How can a binder grip a mostly helical surface where lysines and arginines lie among leucine, isoleucine and alanine? It must cover the greasy groups without stranding charges away from water. That is the problem this site on a DUF2853 domain-containing protein poses for a nanobody. Every structure and binding outcome here is a computed prediction, and none comes from an assay.

Target sequence: MTDYLADVKKYDAAADEAVVGKIVKHLGIALRNRDSSLVSASDPEELARVKASWCGKKLGVTDDSADKAIATVAKAMAADRSKSRVTFYYLVAKELGKLQSL

Starting nanobody: EVQLLESGGGEVQPGGSLRLSCAASGFDFDDYYVSWYRQAPGKQREWVSTIDIFGNTYYAESVKGRFTISRDNAKNTLYLQMSSLRAEDTAVYYCAKQESVEDLGEGSDVDYWGQGTLVTVKP

Predicted structure:
């Protein structure tokens, strides 16, 4: 059983279960696939997907602040070999000040 | 305005092939799960296949190995390549748009349905 909230809380102890649940719902059954459930922060195509889809289309952020937020989160999660997509998306939304808009 | 316009239906012999298309407009196509459903005469609409926002594909057991779903995000088009068609594949095929899918085959979460395209597999 995957505990997304617990993983997010490793980086934000105050993480709200309802907010994390909305991200889990957004990603849906894609989370059942290992590659879709993880983010490779060293892969430029992966980060471009996060910027275009998550930041741009879902969060409404298309400028360089999205790039900066993604870089900040990738650095914050550098020790995590298997970066959870849920956690990555949560932290990017937090960095952009968009958690409440979810 | 959201629009989903299916095409490519027609009559085909058993064992034959057809390719269905669904032209999408009025929404950011690549941010949505898109699915094919079908409804045979006198039956409930049933799930056929789904493709998610990452390109992962999912199939009903009855079509696995015979049907291939794909999407072309540059053209805002969903496809269903059907092969080895059988009489039980005769149905109206519908394109469906969903923000996300948590449980495959749950039609109640569909945001918008297409008008359908008829596929007839002759006996």
């Amino acid at each position: 059983m995957t505990d997304y909230l617990a993983d997010v809380k490793k980086y934000d102890a105050a993480a709200d279960e309802a907010v994390v649940g909305k991200i889990v719902k957004h990603l849906g059954i894609a989370l059942r696939n290992r590659d879709s459930s993880l983010v490779s922060a060293s892969d430029p195509e992966e980060l471009a997907r996060v910027k275009a889809s998550w930041c741009g289309k879902k969060l409404g952020v298309t400028d360089d602040s999205a790039d900066k937020a993604i870089a900040t989160v990738a650095k914050a999660m550098a020790a995590d070999r298997s970066k959870s997509r849920v956690t990555f998306y949560y932290l990017v939304a937090k960095e952009l000040g968009k958690l409440q808009s979810l | 305005e959201v629009q989903l316009l299916e095409s490519g239906g027609g009559e085909v012999q058993p064992g034959g092939s057809l390719r269905l298309s669904c032209a999408a407009s009025g929404f950011d196509f690549d941010d949505y799960y898109v699915s094919w459903y079908r409804q045979a005469p006198g039956k409930q609409r049933e799930w056929v296949s789904t493709i998610d926002i990452f390109g992962n594909t999912y199939y009903a057991e009855s079509v696995k190995g015979r049907f291939t779903i794909s999407r072309d995000n540059a053209k805002n088009t969903l496809y269903l390549q059907m092969s080895s068609l059988r009489a039980e594949d005769t149905a109206v095929y519908y394109c469906a748009k969903q923000e996300s899918v948590e449980d495959l085959g749950e039609g109640s979460d569909v945001d918008y349905w297409g008008q359908g395209t008829l596929v007839t597999v002759k006996p």

Numbering runs sequentially along each chain rather than by an antibody scheme. Each step mutates the current lead, the best design so far.

## Step 1: D28S/S100I

Problem: What follows from D28S/S100I, in the binder's CDR1 and CDR3 loops?

Solution: Predicted binding is far weaker. Binder S100 hydrogen-bonds to the backbone of target K25 and H26, while D28 only grazes target K57. Losing the serine hydroxyl may be the larger cost, but the variant has no reliable pose to inspect.

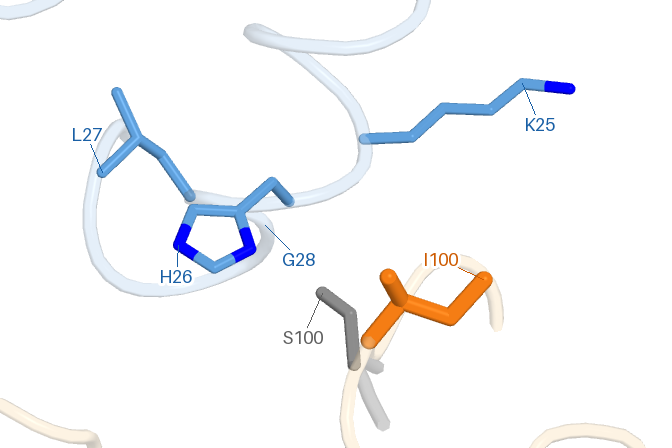
S100I near target K25 and H26, with the old side chain gray, the new one orange and target residues blue. Here and below, any dashes link polar atoms that lie close in one sampled model; only those that persist from model to model count as bonds in the text.

## Step 2: Y33L/D103F

Problem: Does Y33L/D103F, making CDR1 and CDR3 less polar, help?

Solution: The predicted effect is strongly negative. Binder Y33 rests against target I29 and hydrogen-bonds to the nearby backbone, whereas D103 hardly reaches the target. Leucine lacks both ring and hydroxyl, which may explain why no convincing complex emerges.

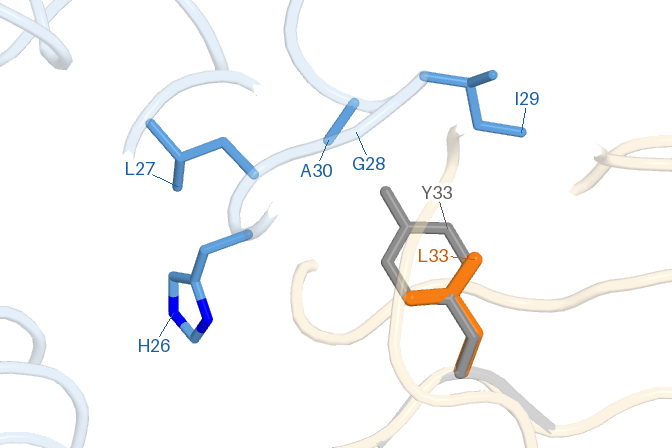
Y33L overlaid on the earlier pose, beside target L27, I29 and A30.

## Step 3: Y33I/Y58M/E102Y

Problem: How does Y33I/Y58M/E102Y, one mutation per CDR, fare?

Solution: Predicted binding is greatly reduced. Both original tyrosines lie against target I29, binder Y58 hydrogen-bonds to target N33, and binder E102 leans on target K25. The variant cannot be placed confidently, and any of these mutations could be responsible.

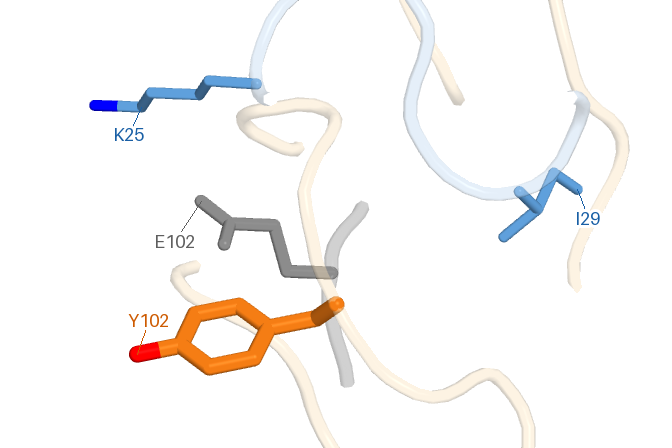
E102Y with target K25 and I29.

## Step 4: Y33F/Q98A

Problem: What happens when Y33F/Q98A removes a CDR1 hydroxyl and a CDR3 amide?

Solution: Predicted binding is much stronger, and this becomes the current lead. Binder F33 still packs against target I29 but gives up tyrosine's hydrogen bonds to the backbone of target L27, I29 and A30. Binder I53 also loses its backbone hydrogen bond to target R49, and position 98 makes no lasting contact before or after.

Burying a hydroxyl costs hydration that hydrogen bonds do not always repay, so a bare ring may suit this patch. Alternatively, alanine may favorably reshape CDR3. The two effects cannot be separated.

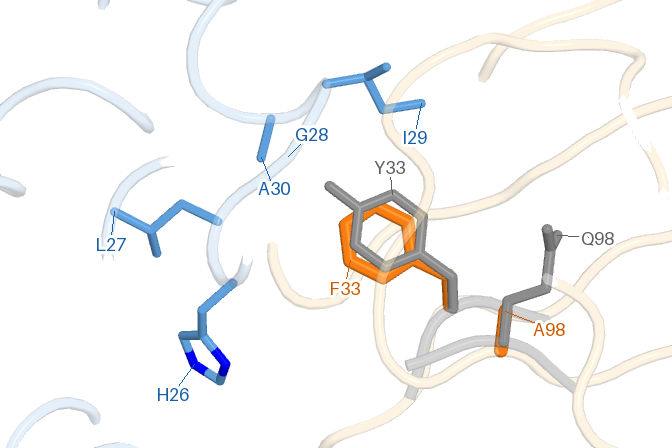
Y33F/Q98A with target H26 through A30.

## Step 5: I53Y/F54Q/E102W

Problem: Is anything gained by redistributing aromatic rings in CDR2 and CDR3 with I53Y/F54Q/E102W?

Solution: Predicted binding is sharply reduced, with no dependable pose. Binder F54 nestles among target L27, A30, S36, R49 and R85, and polar glutamine probably fills that space poorly. Tryptophan also cannot keep the salt bridge that E102 makes with target K25 in the current lead.

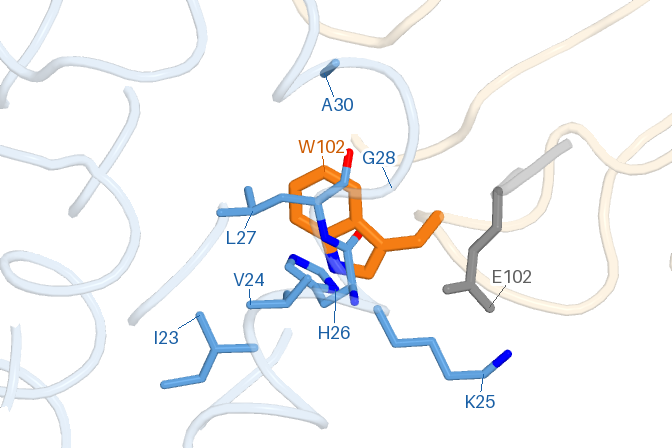
E102W overlaid on the earlier pose, near target K25 and H26.

## Step 6: F54Y/N56Q/Y58F

Problem: What do the conservative CDR2 mutations F54Y/N56Q/Y58F do?

Solution: They leave predicted binding far weaker and the pose uncertain. Binder N56 and Y58 hydrogen-bond to target S36 and N33, respectively. Lengthening one and stripping the other's hydroxyl may disrupt these bonds, while a hydroxyl at binder position 54 may crowd the ring's niche.

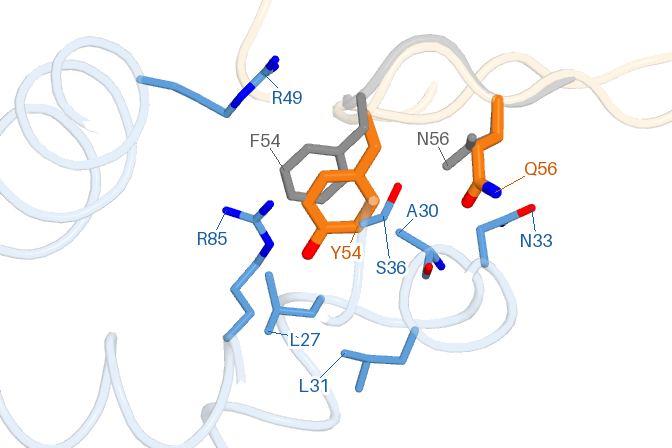
F54Y/N56Q overlaid on the earlier pose, among target N33, S36, R49 and R85.

## Step 7: D28E/F33M/F54L

Problem: How does D28E/F33M/F54L, lengthening an acid and replacing two rings, compare?

Solution: The predicted effect is large and negative. Methionine and leucine remain hydrophobic, yet no trustworthy pose results. Flat rings may matter for binder F33 against target I29 and binder F54 against target L27 and A30, though D28E could contribute.

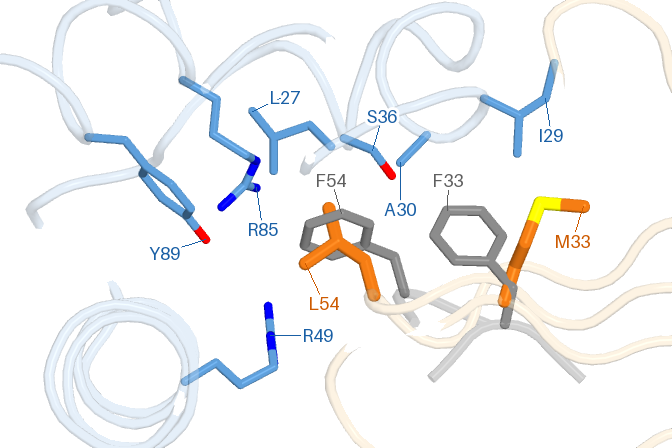
F33M/F54L with target L27, I29, A30 and R85.

## Step 8: F33M/F54W/N56Y

Problem: What about F33M/F54W/N56Y, which removes a CDR1 ring and enlarges CDR2?

Solution: Much weaker binding is predicted, without a reliable complex. Tryptophan may overfill the space binder F54 occupies, and tyrosine may not reproduce N56's hydrogen bond to target S36. The ring against target I29 is gone too.

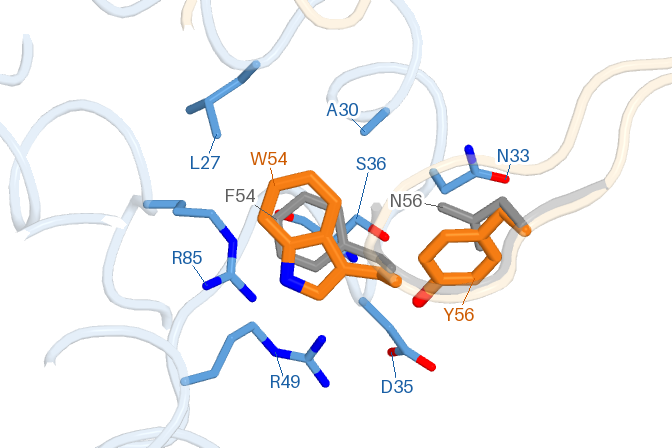
F54W/N56Y overlaid on the earlier pose, near target N33, S36 and R49.

## Step 9: E102T/G107L

Problem: Does E102T/G107L, both in CDR3, change anything?

Solution: Predicted binding is essentially unchanged, so the current lead stays. Binder T102 loses the packing and salt bridge with target K25 but keeps the backbone hydrogen bond to target R32. Binder S100 stops packing against target H26, and position 107 remains without steady contact. The salt bridge therefore looks dispensable.

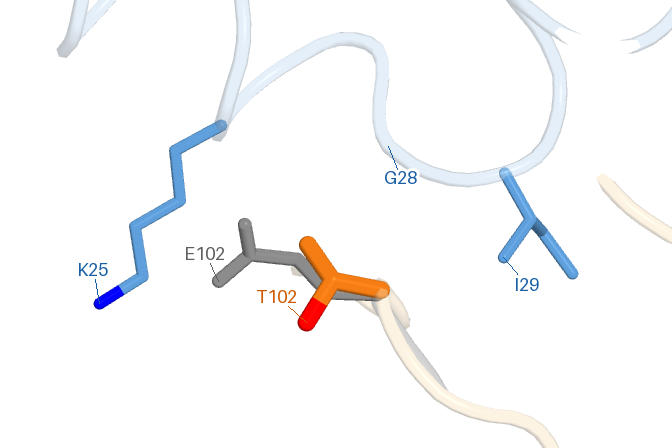
E102T beside target K25, G28 and I29.

## Step 10: N56S/D103G

Problem: What comes of shrinking side chains in CDR2 and CDR3 with N56S/D103G?

Solution: Predicted binding is heavily reduced, and the pose is unresolved. In the current lead, N56 meets target N33 and S36, while D103 forms a salt bridge with target R32. Serine may fall short, and glycine removes the charge and may loosen CDR3.

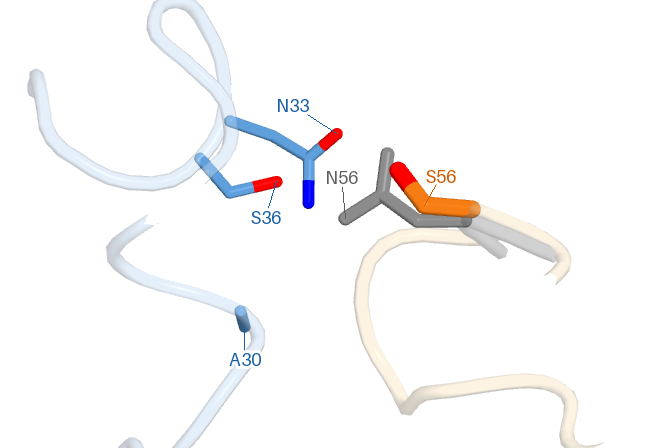
N56S overlaid on the earlier pose, with target A30, N33 and S36.

## Step 11: N56G/E102P

Problem: How does altering backbone freedom with N56G/E102P play out?

Solution: The predicted effect is strongly negative, with no credible pose. Glycine removes the amide that meets target S36. Proline restricts CDR3 and lacks a backbone NH, which might disturb binder position 102's backbone hydrogen bond to target R32.

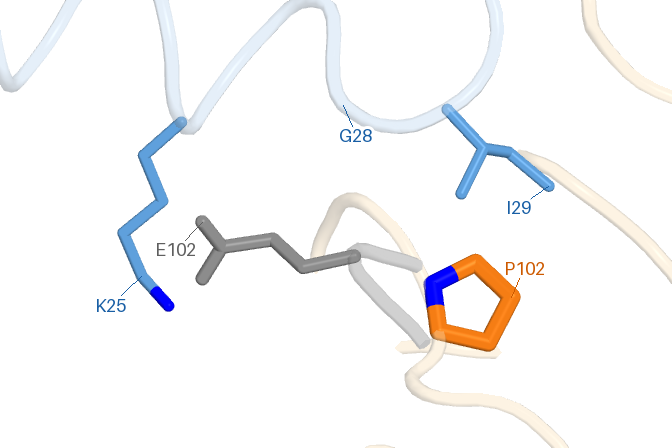
E102P overlaid on the earlier pose, near target K25 and I29.

## Step 12: F33Y/N56Y

Problem: What does F33Y/N56Y do by restoring one tyrosine and adding another?

Solution: Predicted binding is far weaker. Binder Y33 regains a hydrogen bond to the backbone of target L27, and Y56 packs against target D35 and S36 without asparagine's hydrogen bond. Binder Y58 shifts its hydrogen bond from target N33 to S36, and D28 gains a salt bridge with target K57. However, binder F54 loses its packing with target L27 and A30, which may outweigh the new polar contacts.

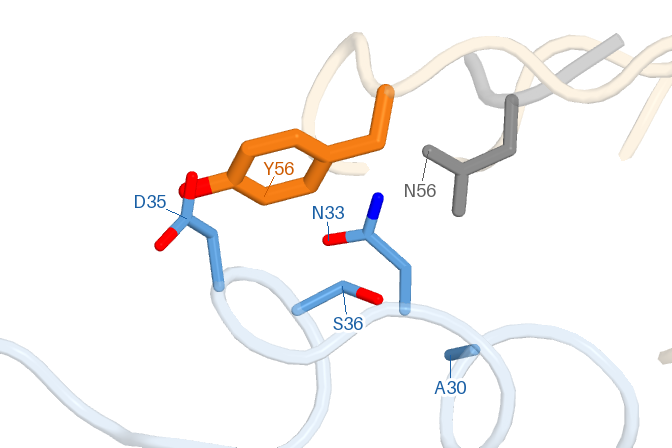
N56Y among target N33, D35 and S36.

## Step 13: F33H/D52K

Problem: Does the site favor F33H/D52K, a polar ring in CDR1 and a charge reversal in CDR2?

Solution: Predicted binding is greatly reduced, and no clear pose emerges. Binder F33 and D52 sit against target I29 and A30, respectively. Histidine may suit this nonpolar patch poorly, and lysine may be repelled by the site's positive charges.

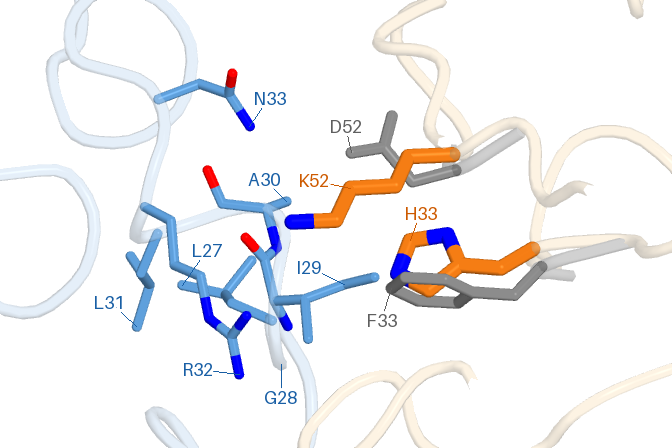
F33H/D52K overlaid on the earlier pose, beside target I29, A30 and R32.

## Step 14: N56G/E102D

Problem: What if glycine accompanies a shorter acid, in N56G/E102D?

Solution: Much weaker binding is predicted, with no settled pose. Aspartate keeps the charge but has less reach toward target K25. Since step 9 tolerates losing that contact, removal of binder N56's side chain is the likelier cause, although it is not isolated.

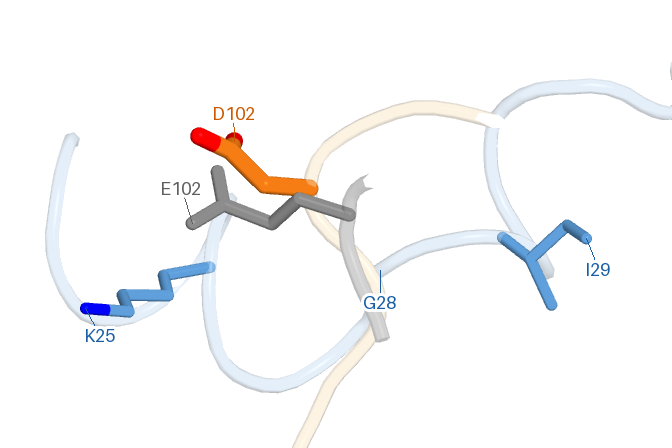
E102D with target K25, G28 and I29.

## Step 15: F54Y/N56Y/E102D

Problem: How do two new CDR2 tyrosines and that shorter acid fare in F54Y/N56Y/E102D?

Solution: The predicted effect is severely negative. Binder F54 and N56 both touch target S36, so enlarging both may crowd that spot. Without a reliable pose, this remains a guess.

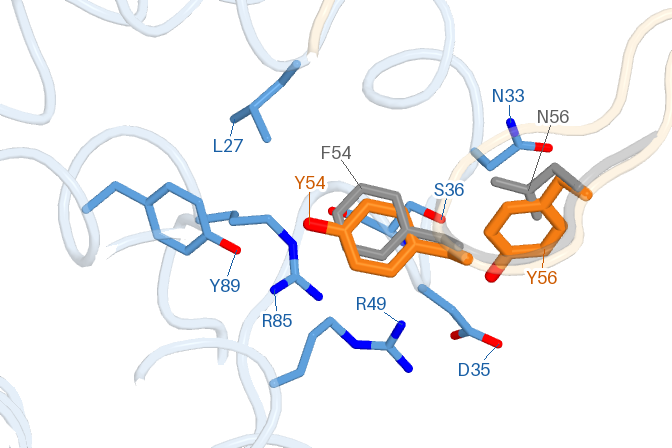
F54Y/N56Y overlaid on the earlier pose, near target N33, S36, R49 and R85.

## Step 16: N56G/E102L/L104P

Problem: What results from N56G/E102L/L104P, spanning CDR2 and CDR3?

Solution: Predicted binding is reduced. Binder L102 and P104 preserve packing with target K25 and I29, respectively, though the K25 salt bridge disappears. Binder G56 only brushes target N33 and S36. Binder D52 picks up a hydrogen bond to S36, but Y58, E99 and S100 lose polar links to target N33, K58 and K25, suggesting incomplete compensation.

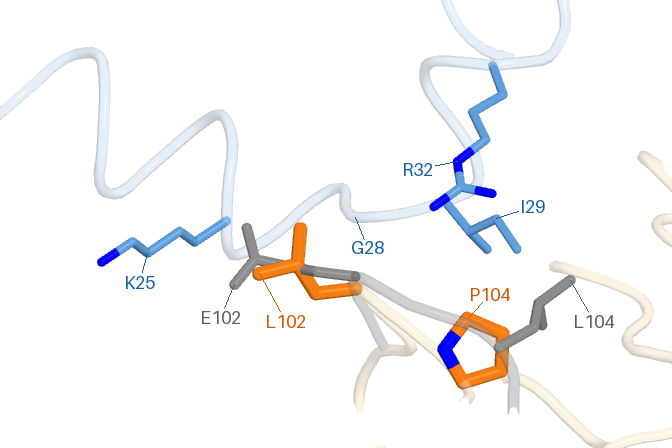
E102L/L104P with target K25, I29 and R32.

## Step 17: I53L/D103E/G107L

Problem: What is the effect of I53L/D103E/G107L, an isomer swap in CDR2 and two larger CDR3 residues?

Solution: Predicted binding is improved, making this the current lead. Binder L53, like isoleucine, scarcely meets the target, E103 loses aspartate's salt bridge with target R32, and L107 has no stable contact. Elsewhere, binder D28 gains a salt bridge with target K57, and S100 shifts its packing from target H26 to K25. The mutated residues' own contacts do not explain the gain, which may be indirect.

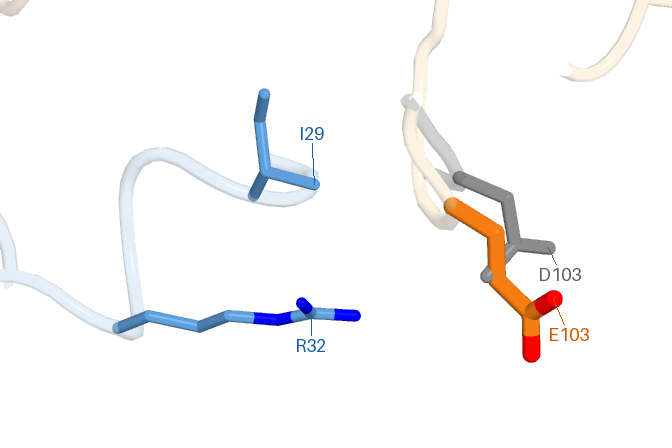
D103E beside target I29 and R32.

## What the target wants

The best design carries Y33F/Q98A from step 4 and I53L/D103E/G107L from step 17. Its predicted binding is much stronger than the starting nanobody's, with moderate confidence in the modelled interface.

Final nanobody: EVQLLESGGGEVQPGGSLRLSCAASGFDFDDYFVSWYRQAPGKQREWVSTIDLFGNTYYAESVKGRFTISRDNAKNTLYLQMSSLRAEDTAVYYCAKAESVEELGELSDVDYWGQGTLVTVKP

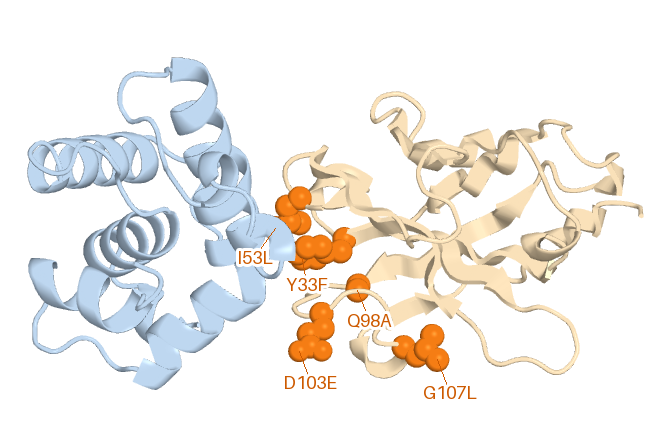
The final complex, with the target pale blue, the binder pale orange and side chains that differ from the start as orange spheres.

The predictions favor hydrophobic cover over target I29, supplied by binder F33, Y58, V101 and L104, and a phenylalanine at binder position 54 among target L27, A30, R49 and R85. Around this core they favor binder N56 and Y58 hydrogen-bonding to target S36 and N33, a small polar S100 against target K25, and backbone hydrogen bonds from binder V101 and E102. Binder D28 and D31 supply acids for target K57, while the salt bridges at positions 102 and 103 appear optional.

The predictions disfavor designs that replace binder F54 or N56, put an aliphatic or polar side chain at position 33, or introduce lysine at 52 or isoleucine at 100. Because every step combines mutations, these preferences are inferences from grouped changes.